The target is acylphosphatase, a small enzyme that hydrolyzes acyl phosphates. The binding site is made mostly of loops, with contributions from a helix and nearby strands, and the binder is a helical miniprotein of 81 residues.

Target sequence: MGSKNKKLVRAHIRIYGLVQGVFFRSTMRDMAYRLGVTGWVRNLPDGSVEAVIEGPEDKVRELINWAHEGPPLARVERVEVEWEEYKGEFKDFRIRYDWW

Starting binder: SLVDEFIELAKKEPKDEKRLEEILNSMSEKEREELLQKILNAKNLDNAWVMLQLVEDFDPEFLFKKEDEIQEFYKFFAKND

Backbone model:
């Protein structure tokens, strides 16, 4: 039996703390690629990181669990998670450079 | 110059990520330092914030050497938003 969760989910998350300037976004993209999840991540002007993640539930949860710790230089204080209806909206996982 | 080309391309959408990465990787250490100083002294803070993020994403080895300066700029930008 494969280890893959077949249920497809969507999470909208916000990550607070010392999370910008610490390679959070690029590390998250690399992990999303390895996990086979899609979506995007961006910095927001208030100092937080925002992401939307779609994919198999177990893989999406694995990425979110990592986000609670972040890369070595990060100090994550809080991760807010909002589960949304899966849409199949994304083909890859990208870093965004807009903040609207 | 490579510095000027990077600055010009960083303003465009969608980002030409492959070219931006090639430019950064082709820069000498002096050119990278010149770019960082232009970013930190830029009058348009939104452009500076975008350029700094691109450098973080595509030239991480340089930014490890400058991590304190980079973190201070991100804190400054968040305070002034």
């Amino acid at each position: 039996m494969g280890s893959k969760n077949k249920k497809l989910v969507r999470a909208h998350i916000r990550i607070y703390g010392l999370v910008q300037g610490v390679f959070f976004r690029s590390t998250m993209r690399d992990m999303a690629y390895r996990l086979g999840v899609t979506g995007w991540v961006r910095n927001l002007p208030d100092g937080s990181v925002e992401a939307v993640i779609e994919g198999p539930e177990d893989k999406v949860r694995e990425l979110i669990n990592w986000a609670h710790e972040g890369p070595p230089l990060a100090r994550v204080e809080r991760v807010e998670v909002e589960w949304e209806e899966y849409k199949g909206e994304f083909k890859d996982f990208r870093i965004r450079y807009d903040w609207w | 110059s490579l510095v000027d080309e990077f600055i010009e391309l960083a303003k465009k959408e969608p980002k030409d990520e492959k070219r931006l990465e090639e430019i950064l990787n082709s820069m000498s250490e002096k050119e990278r330092e010149e770019l960082l100083q232009k970013i930190l002294n830029a009058k348009n803070l939104d452009n500076a914030w975008v350029m700094l993020q691109l450098v973080e994403d595509f030239d991480p080895e340089f930014l490890f050497k400058k991590e304190d300066e980079i973190q201070e700029f991100y804190k400054f930008f968040a305070k002034n938003d």

Every structure and binding effect here is computed, not measured. Each candidate makes one replacement in the parent, the best binder so far.

## Candidate 1: Tyr74 to His

Tyr74, in the binder's fifth helix, rests against target loop residues Gln20 and Gly21. It would seem that His leaves predicted affinity much lower. The model cannot place this binder reliably, perhaps because the smaller ring covers the loop poorly.

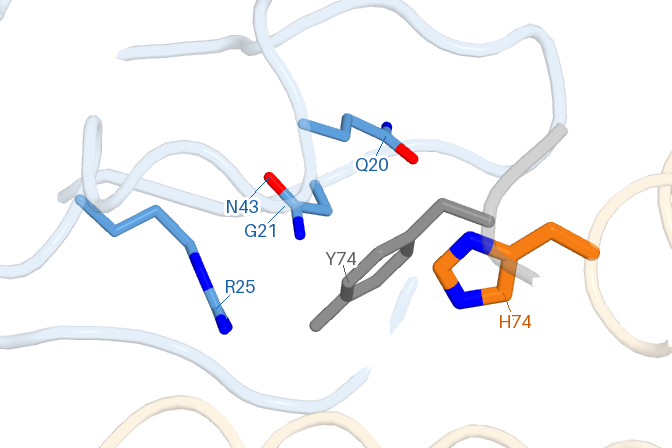
Tyr74 (gray) to His (orange), with target Gln20, Gly21, Arg25 and Asn43 in blue. Throughout, dashed lines are the polar contacts of just the one model drawn; the discussion ignores those that don't recur across predictions.

## Candidate 2: Tyr74 to Gln

Gln puts a flexible amide in place of the same ring over target Gln20 and Gly21. The binder bearing it is predicted to engage far less tightly than the parent. No convincing binding arrangement emerges, suggesting that polarity cannot substitute for tyrosine's broad face.

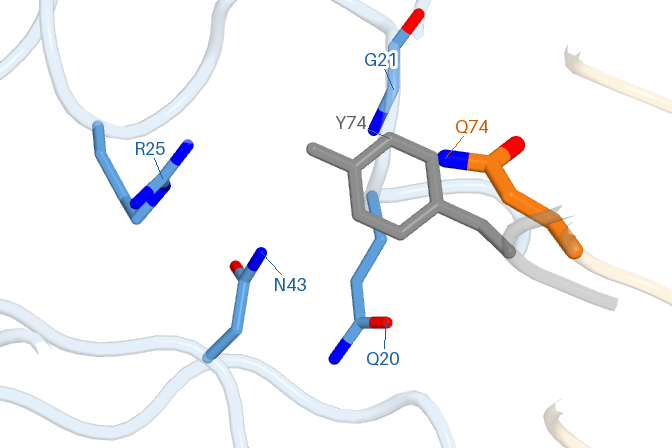
Tyr74 to Gln, overlaid on the parent's pose, with target Gln20 and Gly21.

## Candidate 3: Asp57 to Glu

Asp57, in the binder's fourth helix, forms a salt bridge with target Arg25, touches Ile95 and hydrogen-bonds to Tyr97. The prediction flags Glu as probably much looser than the parent. Glu still touches Ile95 and Tyr97 but makes neither polar interaction, so its extra methylene likely misplaces the charge.

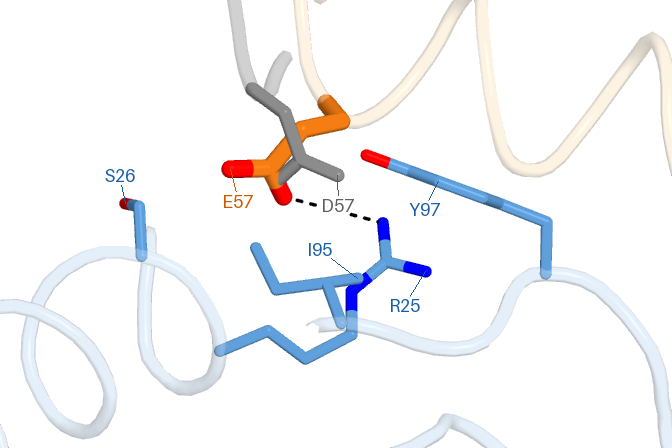
Asp57 to Glu, with target Arg25, Ile95 and Tyr97.

## Candidate 4: Glu17 to Arg

Glu17, in the binder's second helix, only grazes target Arg29 and Tyr97. Reversing its charge appears to leave computed affinity far lower. The binder's placement becomes uncertain, and repulsion from Arg29 is one possible cause.

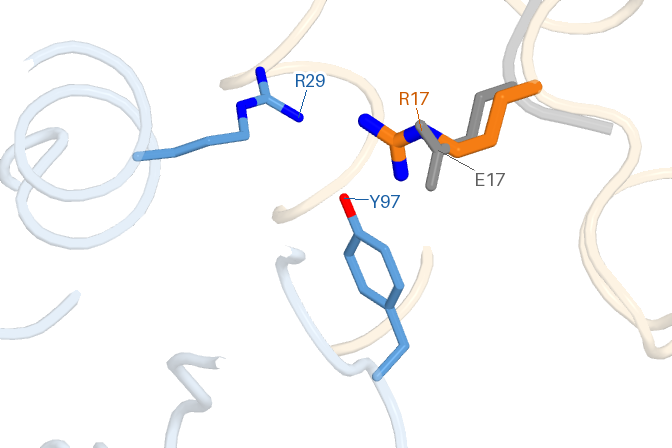
Glu17 to Arg, overlaid on the parent's pose, with target Arg29 and Tyr97.

## Candidate 5: Asp57 to Gln

This replacement neutralizes the acid that links to target Arg25 and Tyr97. The resulting binder is expected to hold less tightly than the parent. Gln keeps only a packing contact with Tyr97, and binder Glu56 loses its hold on target Phe23. A new salt bridge from binder Glu17 to target Arg29 may offset part of the loss.

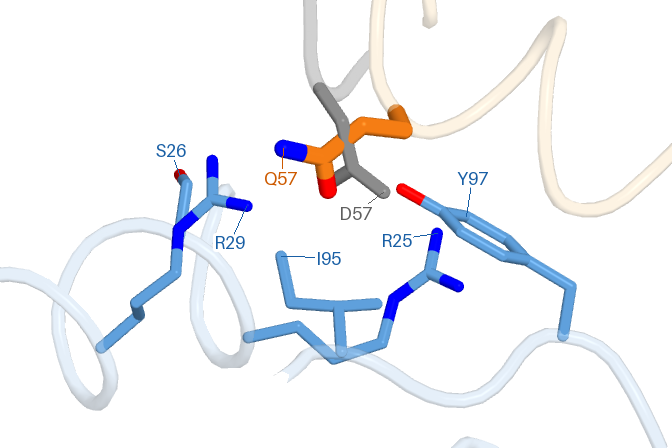
Asp57 to Gln, with target Arg25, Arg29, Ile95 and Tyr97.

## Candidate 6: Glu67 to Val

Glu67, in the binder's fifth helix, brushes target Leu73. Val is flagged as probably tighter in the model, and it is carried forward. It only skims target Gly21 and Leu73, so contacts explain little, though a nonpolar group may suit this edge better than a charge.

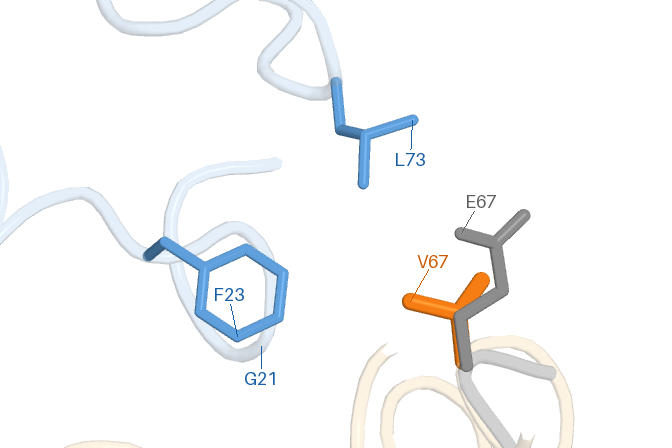
Glu67 to Val, with target Gly21, Phe23 and Leu73.

## Candidate 7: Val50 to Leu

Val50, in the binder's fourth helix, just reaches target Tyr97. Leu seems to leave predicted affinity about where it was, so Val stays. The longer side chain does settle against Tyr97, but may add little to a ring that already has several partners.

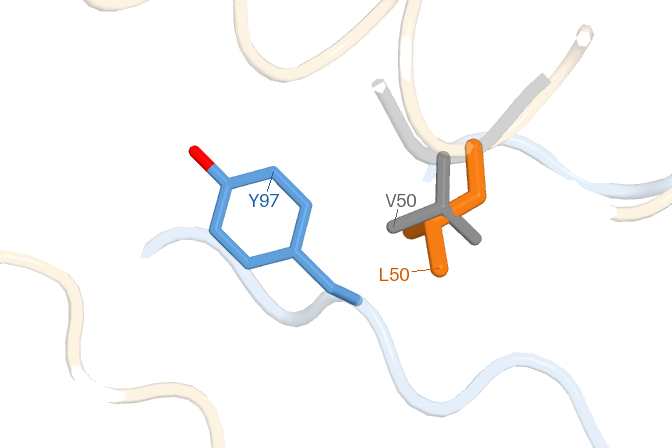
Val50 to Leu, with target Tyr97.

## Candidate 8: Glu56 to Gln

From the binder's fourth helix, Glu56 lies against target Gly21 and Phe23, hydrogen-bonds to the Phe23 backbone and pairs with Arg25. With Gln, the binder is predicted to engage much less tightly than the parent. No dependable complex results. Since Gln is nearly the same size, the missing charge is the likely cause.

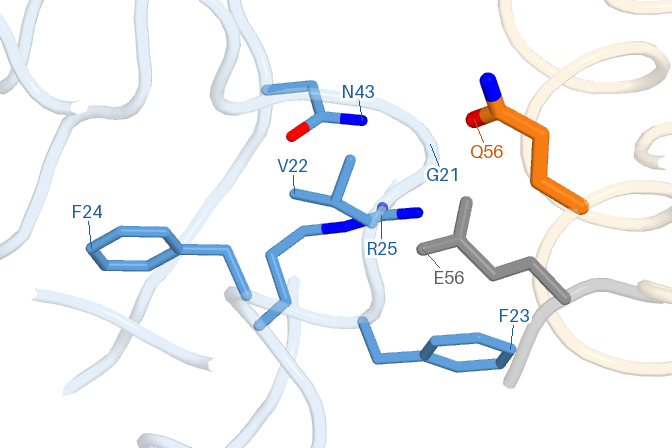
Glu56 to Gln, with target Gly21, Phe23 and Arg25.

## Candidate 9: Tyr74 to Gln, alongside Val67

Gln again replaces the ring covering target Gln20 and Gly21, now in the parent carrying Val67. The calculation marks it as probably far looser. Docking is again uncertain, so Val67 apparently cannot make up for the tyrosine.

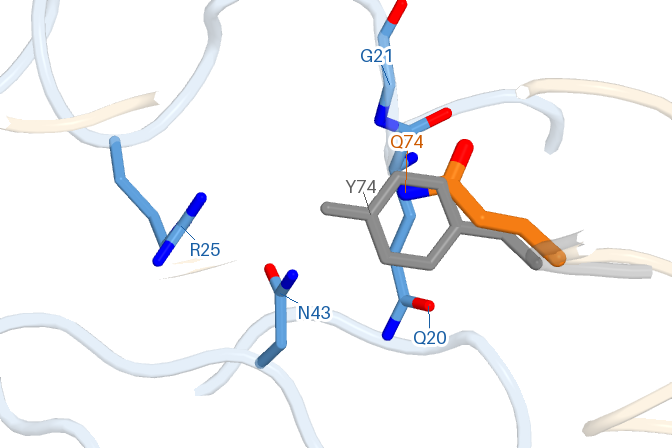
Tyr74 to Gln, superimposed on the parent's pose, with target Gln20 and Gly21.

## Candidate 10: Ala78 to Leu

Ala78, late in the binder's fifth helix, touches the target's Asp46. It would seem that Leu leaves predicted affinity higher, and it joins the parent. Leu reaches target Gly47, where the absence of a side chain plausibly lets it lie close to the backbone.

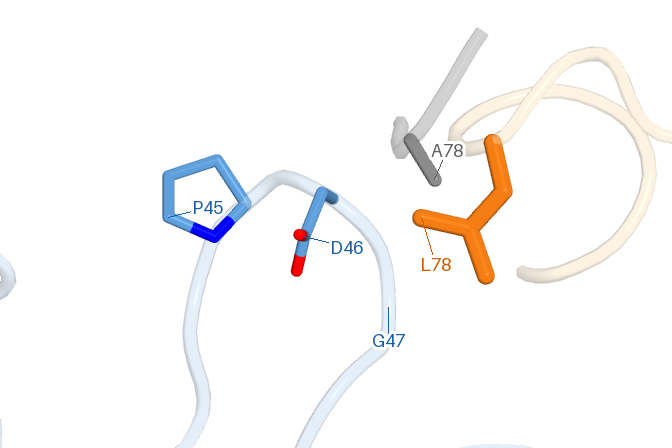
Ala78 to Leu, with target Pro45, Asp46 and Gly47.

## Candidate 11: Glu56 to Asn

Asn both shortens and neutralizes the side chain that spans target Arg25 and the Phe23 backbone. This binder is computed to grip far less tightly than the parent. It has no well-defined position on the target, which, as with Gln, points to a need for the carboxylate.

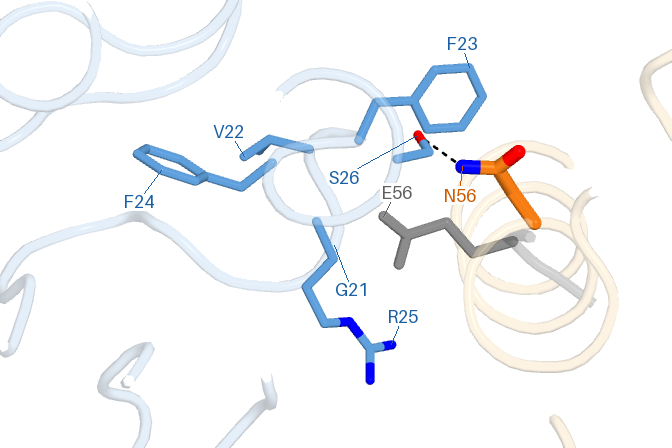
Glu56 to Asn, with target Gly21, Phe23 and Arg25.

## Candidate 12: Gln53 to Arg

Gln53, in the binder's fourth helix, hydrogen-bonds to target Arg25 and Asn43 and leans on Tyr97. The prediction flags Arg as probably much looser than the parent. The model finds no trustworthy fit, plausibly because a long, positive side chain crowds and repels Arg25.

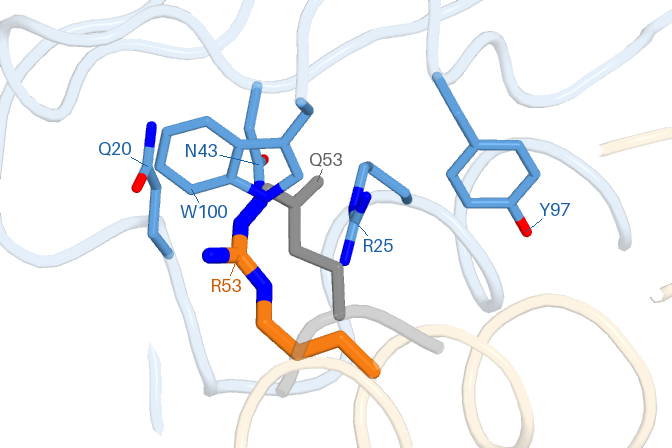
Gln53 to Arg, with target Arg25, Asn43 and Tyr97.

## Candidate 13: Glu13 to Asp

Glu13, in a binder loop, makes glancing contact with target Tyr97. Asp appears to leave modelled affinity lower. It has no lasting target contact, while binder Lys15 loses Tyr97 and binder Gln53 loses its hydrogen bond to target Arg25. The shorter side chain may act indirectly by shifting the loop.

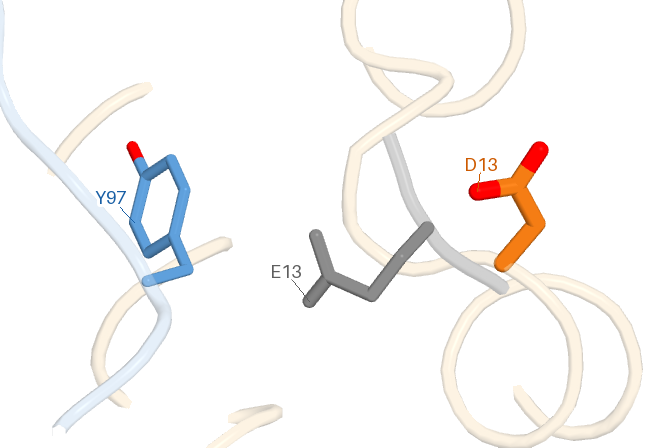
Glu13 to Asp, with target Tyr97.

## Candidate 14: Asp81 to Gln

Asp81, the binder's C-terminal residue, has no consistent target contact in the parent. The binder bearing Gln is predicted to engage far more tightly, and it becomes the parent. Gln rests on target Pro45. Longer reach may help, as may removing a negative charge near the target's Asp46.

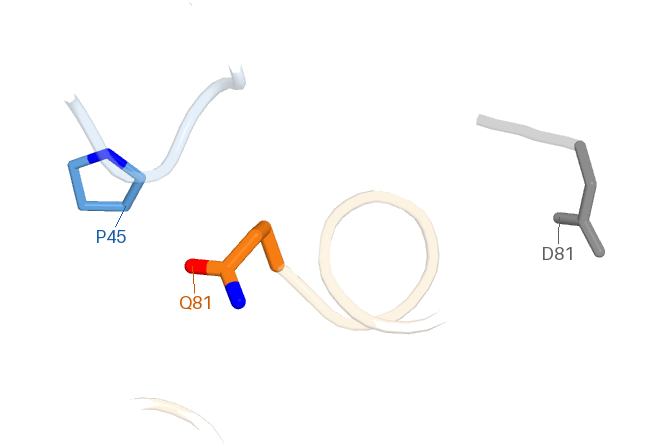
Asp81 to Gln, with the parent overlaid on the new pose beside target Pro45.

## Candidate 15: Gln37 to Glu

Gln37, in the binder's third helix, has no stable partner on the target. The model rates Glu as probably indistinguishable from the parent, so Gln stays. Glu finds no partner either, which likely explains the tolerance, although binder Glu17 now touches target Tyr97.

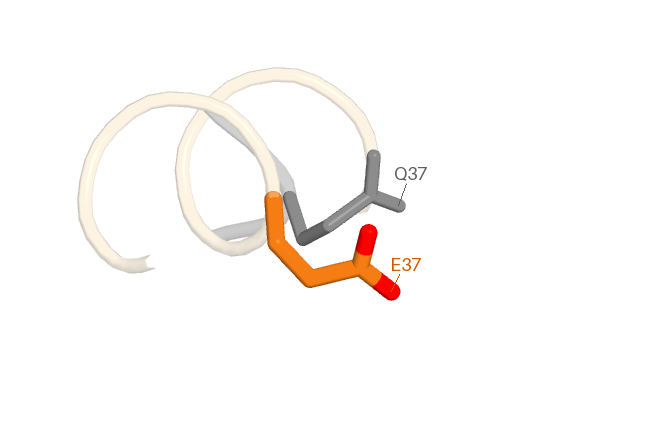
Gln37 to Glu, with no target residue near enough to draw.

## Candidate 16: Leu78 to Ala

Binder Leu78 now lies across the target's Asp46 and Gly47. Returning to Ala seems to leave predicted affinity lower, so Leu remains. Ala touches only Asp46, and hydrogen bonds from binder Trp49 to target Gln20 and from binder Gln71 to target Gly21 disappear. Leucine's bulk may help seat the wider interface.

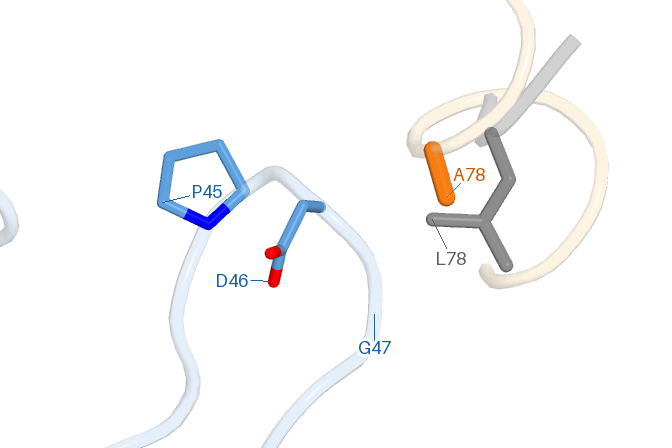
Leu78 to Ala, with target Pro45, Asp46 and Gly47.

## Candidate 17: Gln53 to Asp

In this parent, Gln53 hydrogen-bonds to target Arg25 and touches Asn43 and Tyr97. With Asp, the binder is expected to hold much less tightly. Asp gains a salt bridge to Arg25 but loses Asn43, and other contacts with target Gly21 and Leu73 fall away. Taken with the Arg result, this suggests the position needs glutamine's reach and neutral amide.

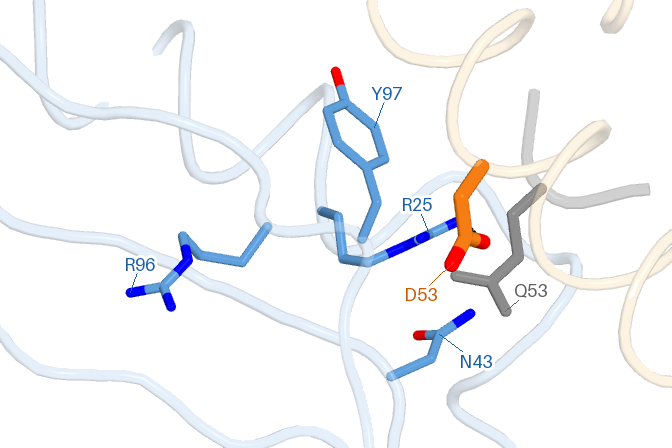
Gln53 to Asp, with target Arg25, Asn43 and Tyr97.

## What the predictions favor

The best design is candidate 14, which combines Glu67 to Val, Ala78 to Leu and Asp81 to Gln. It is predicted to bind far better than the start, with a confidently modelled interface.

Final binder: SLVDEFIELAKKEPKDEKRLEEILNSMSEKEREELLQKILNAKNLDNAWVMLQLVEDFDPEFLFKKVDEIQEFYKFFLKNQ

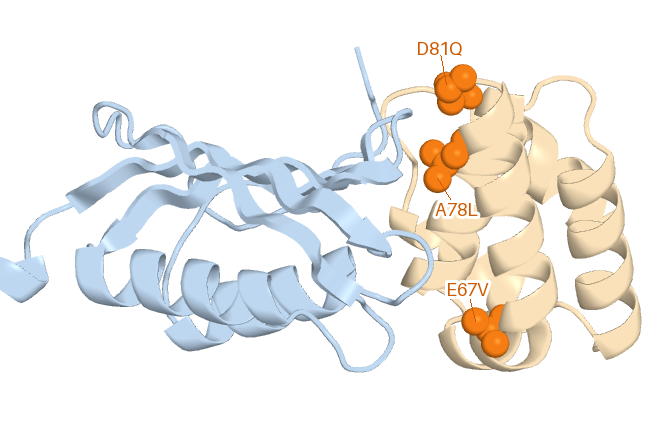
The final complex, with the target pale blue, the binder pale orange and the side chains that differ from the start as orange spheres.

The predictions favor a precise polar cluster around target Arg25: a long acid at binder position 56, a short acid at 57 and a neutral glutamine at 53. Larger side chains pack around it, with binder Tyr74 covering target Gln20 and Gly21. In the model, binder Pro60, Leu63 and Phe64 also surround target Phe23, binder Lys15 and Leu54 meet target Tyr97, and binder Trp49 and Phe77 meet target Pro45, though no candidate tests those positions.

At the edges, the predictions prefer uncharged binder residues: Val67 near target Leu73, Leu78 over target Gly47 and Gln81 against target Pro45. They argue against shrinking the binder's Tyr74, Leu78 or Glu13, altering length or charge in the polar cluster, and placing arginine near target Arg25 or Arg29.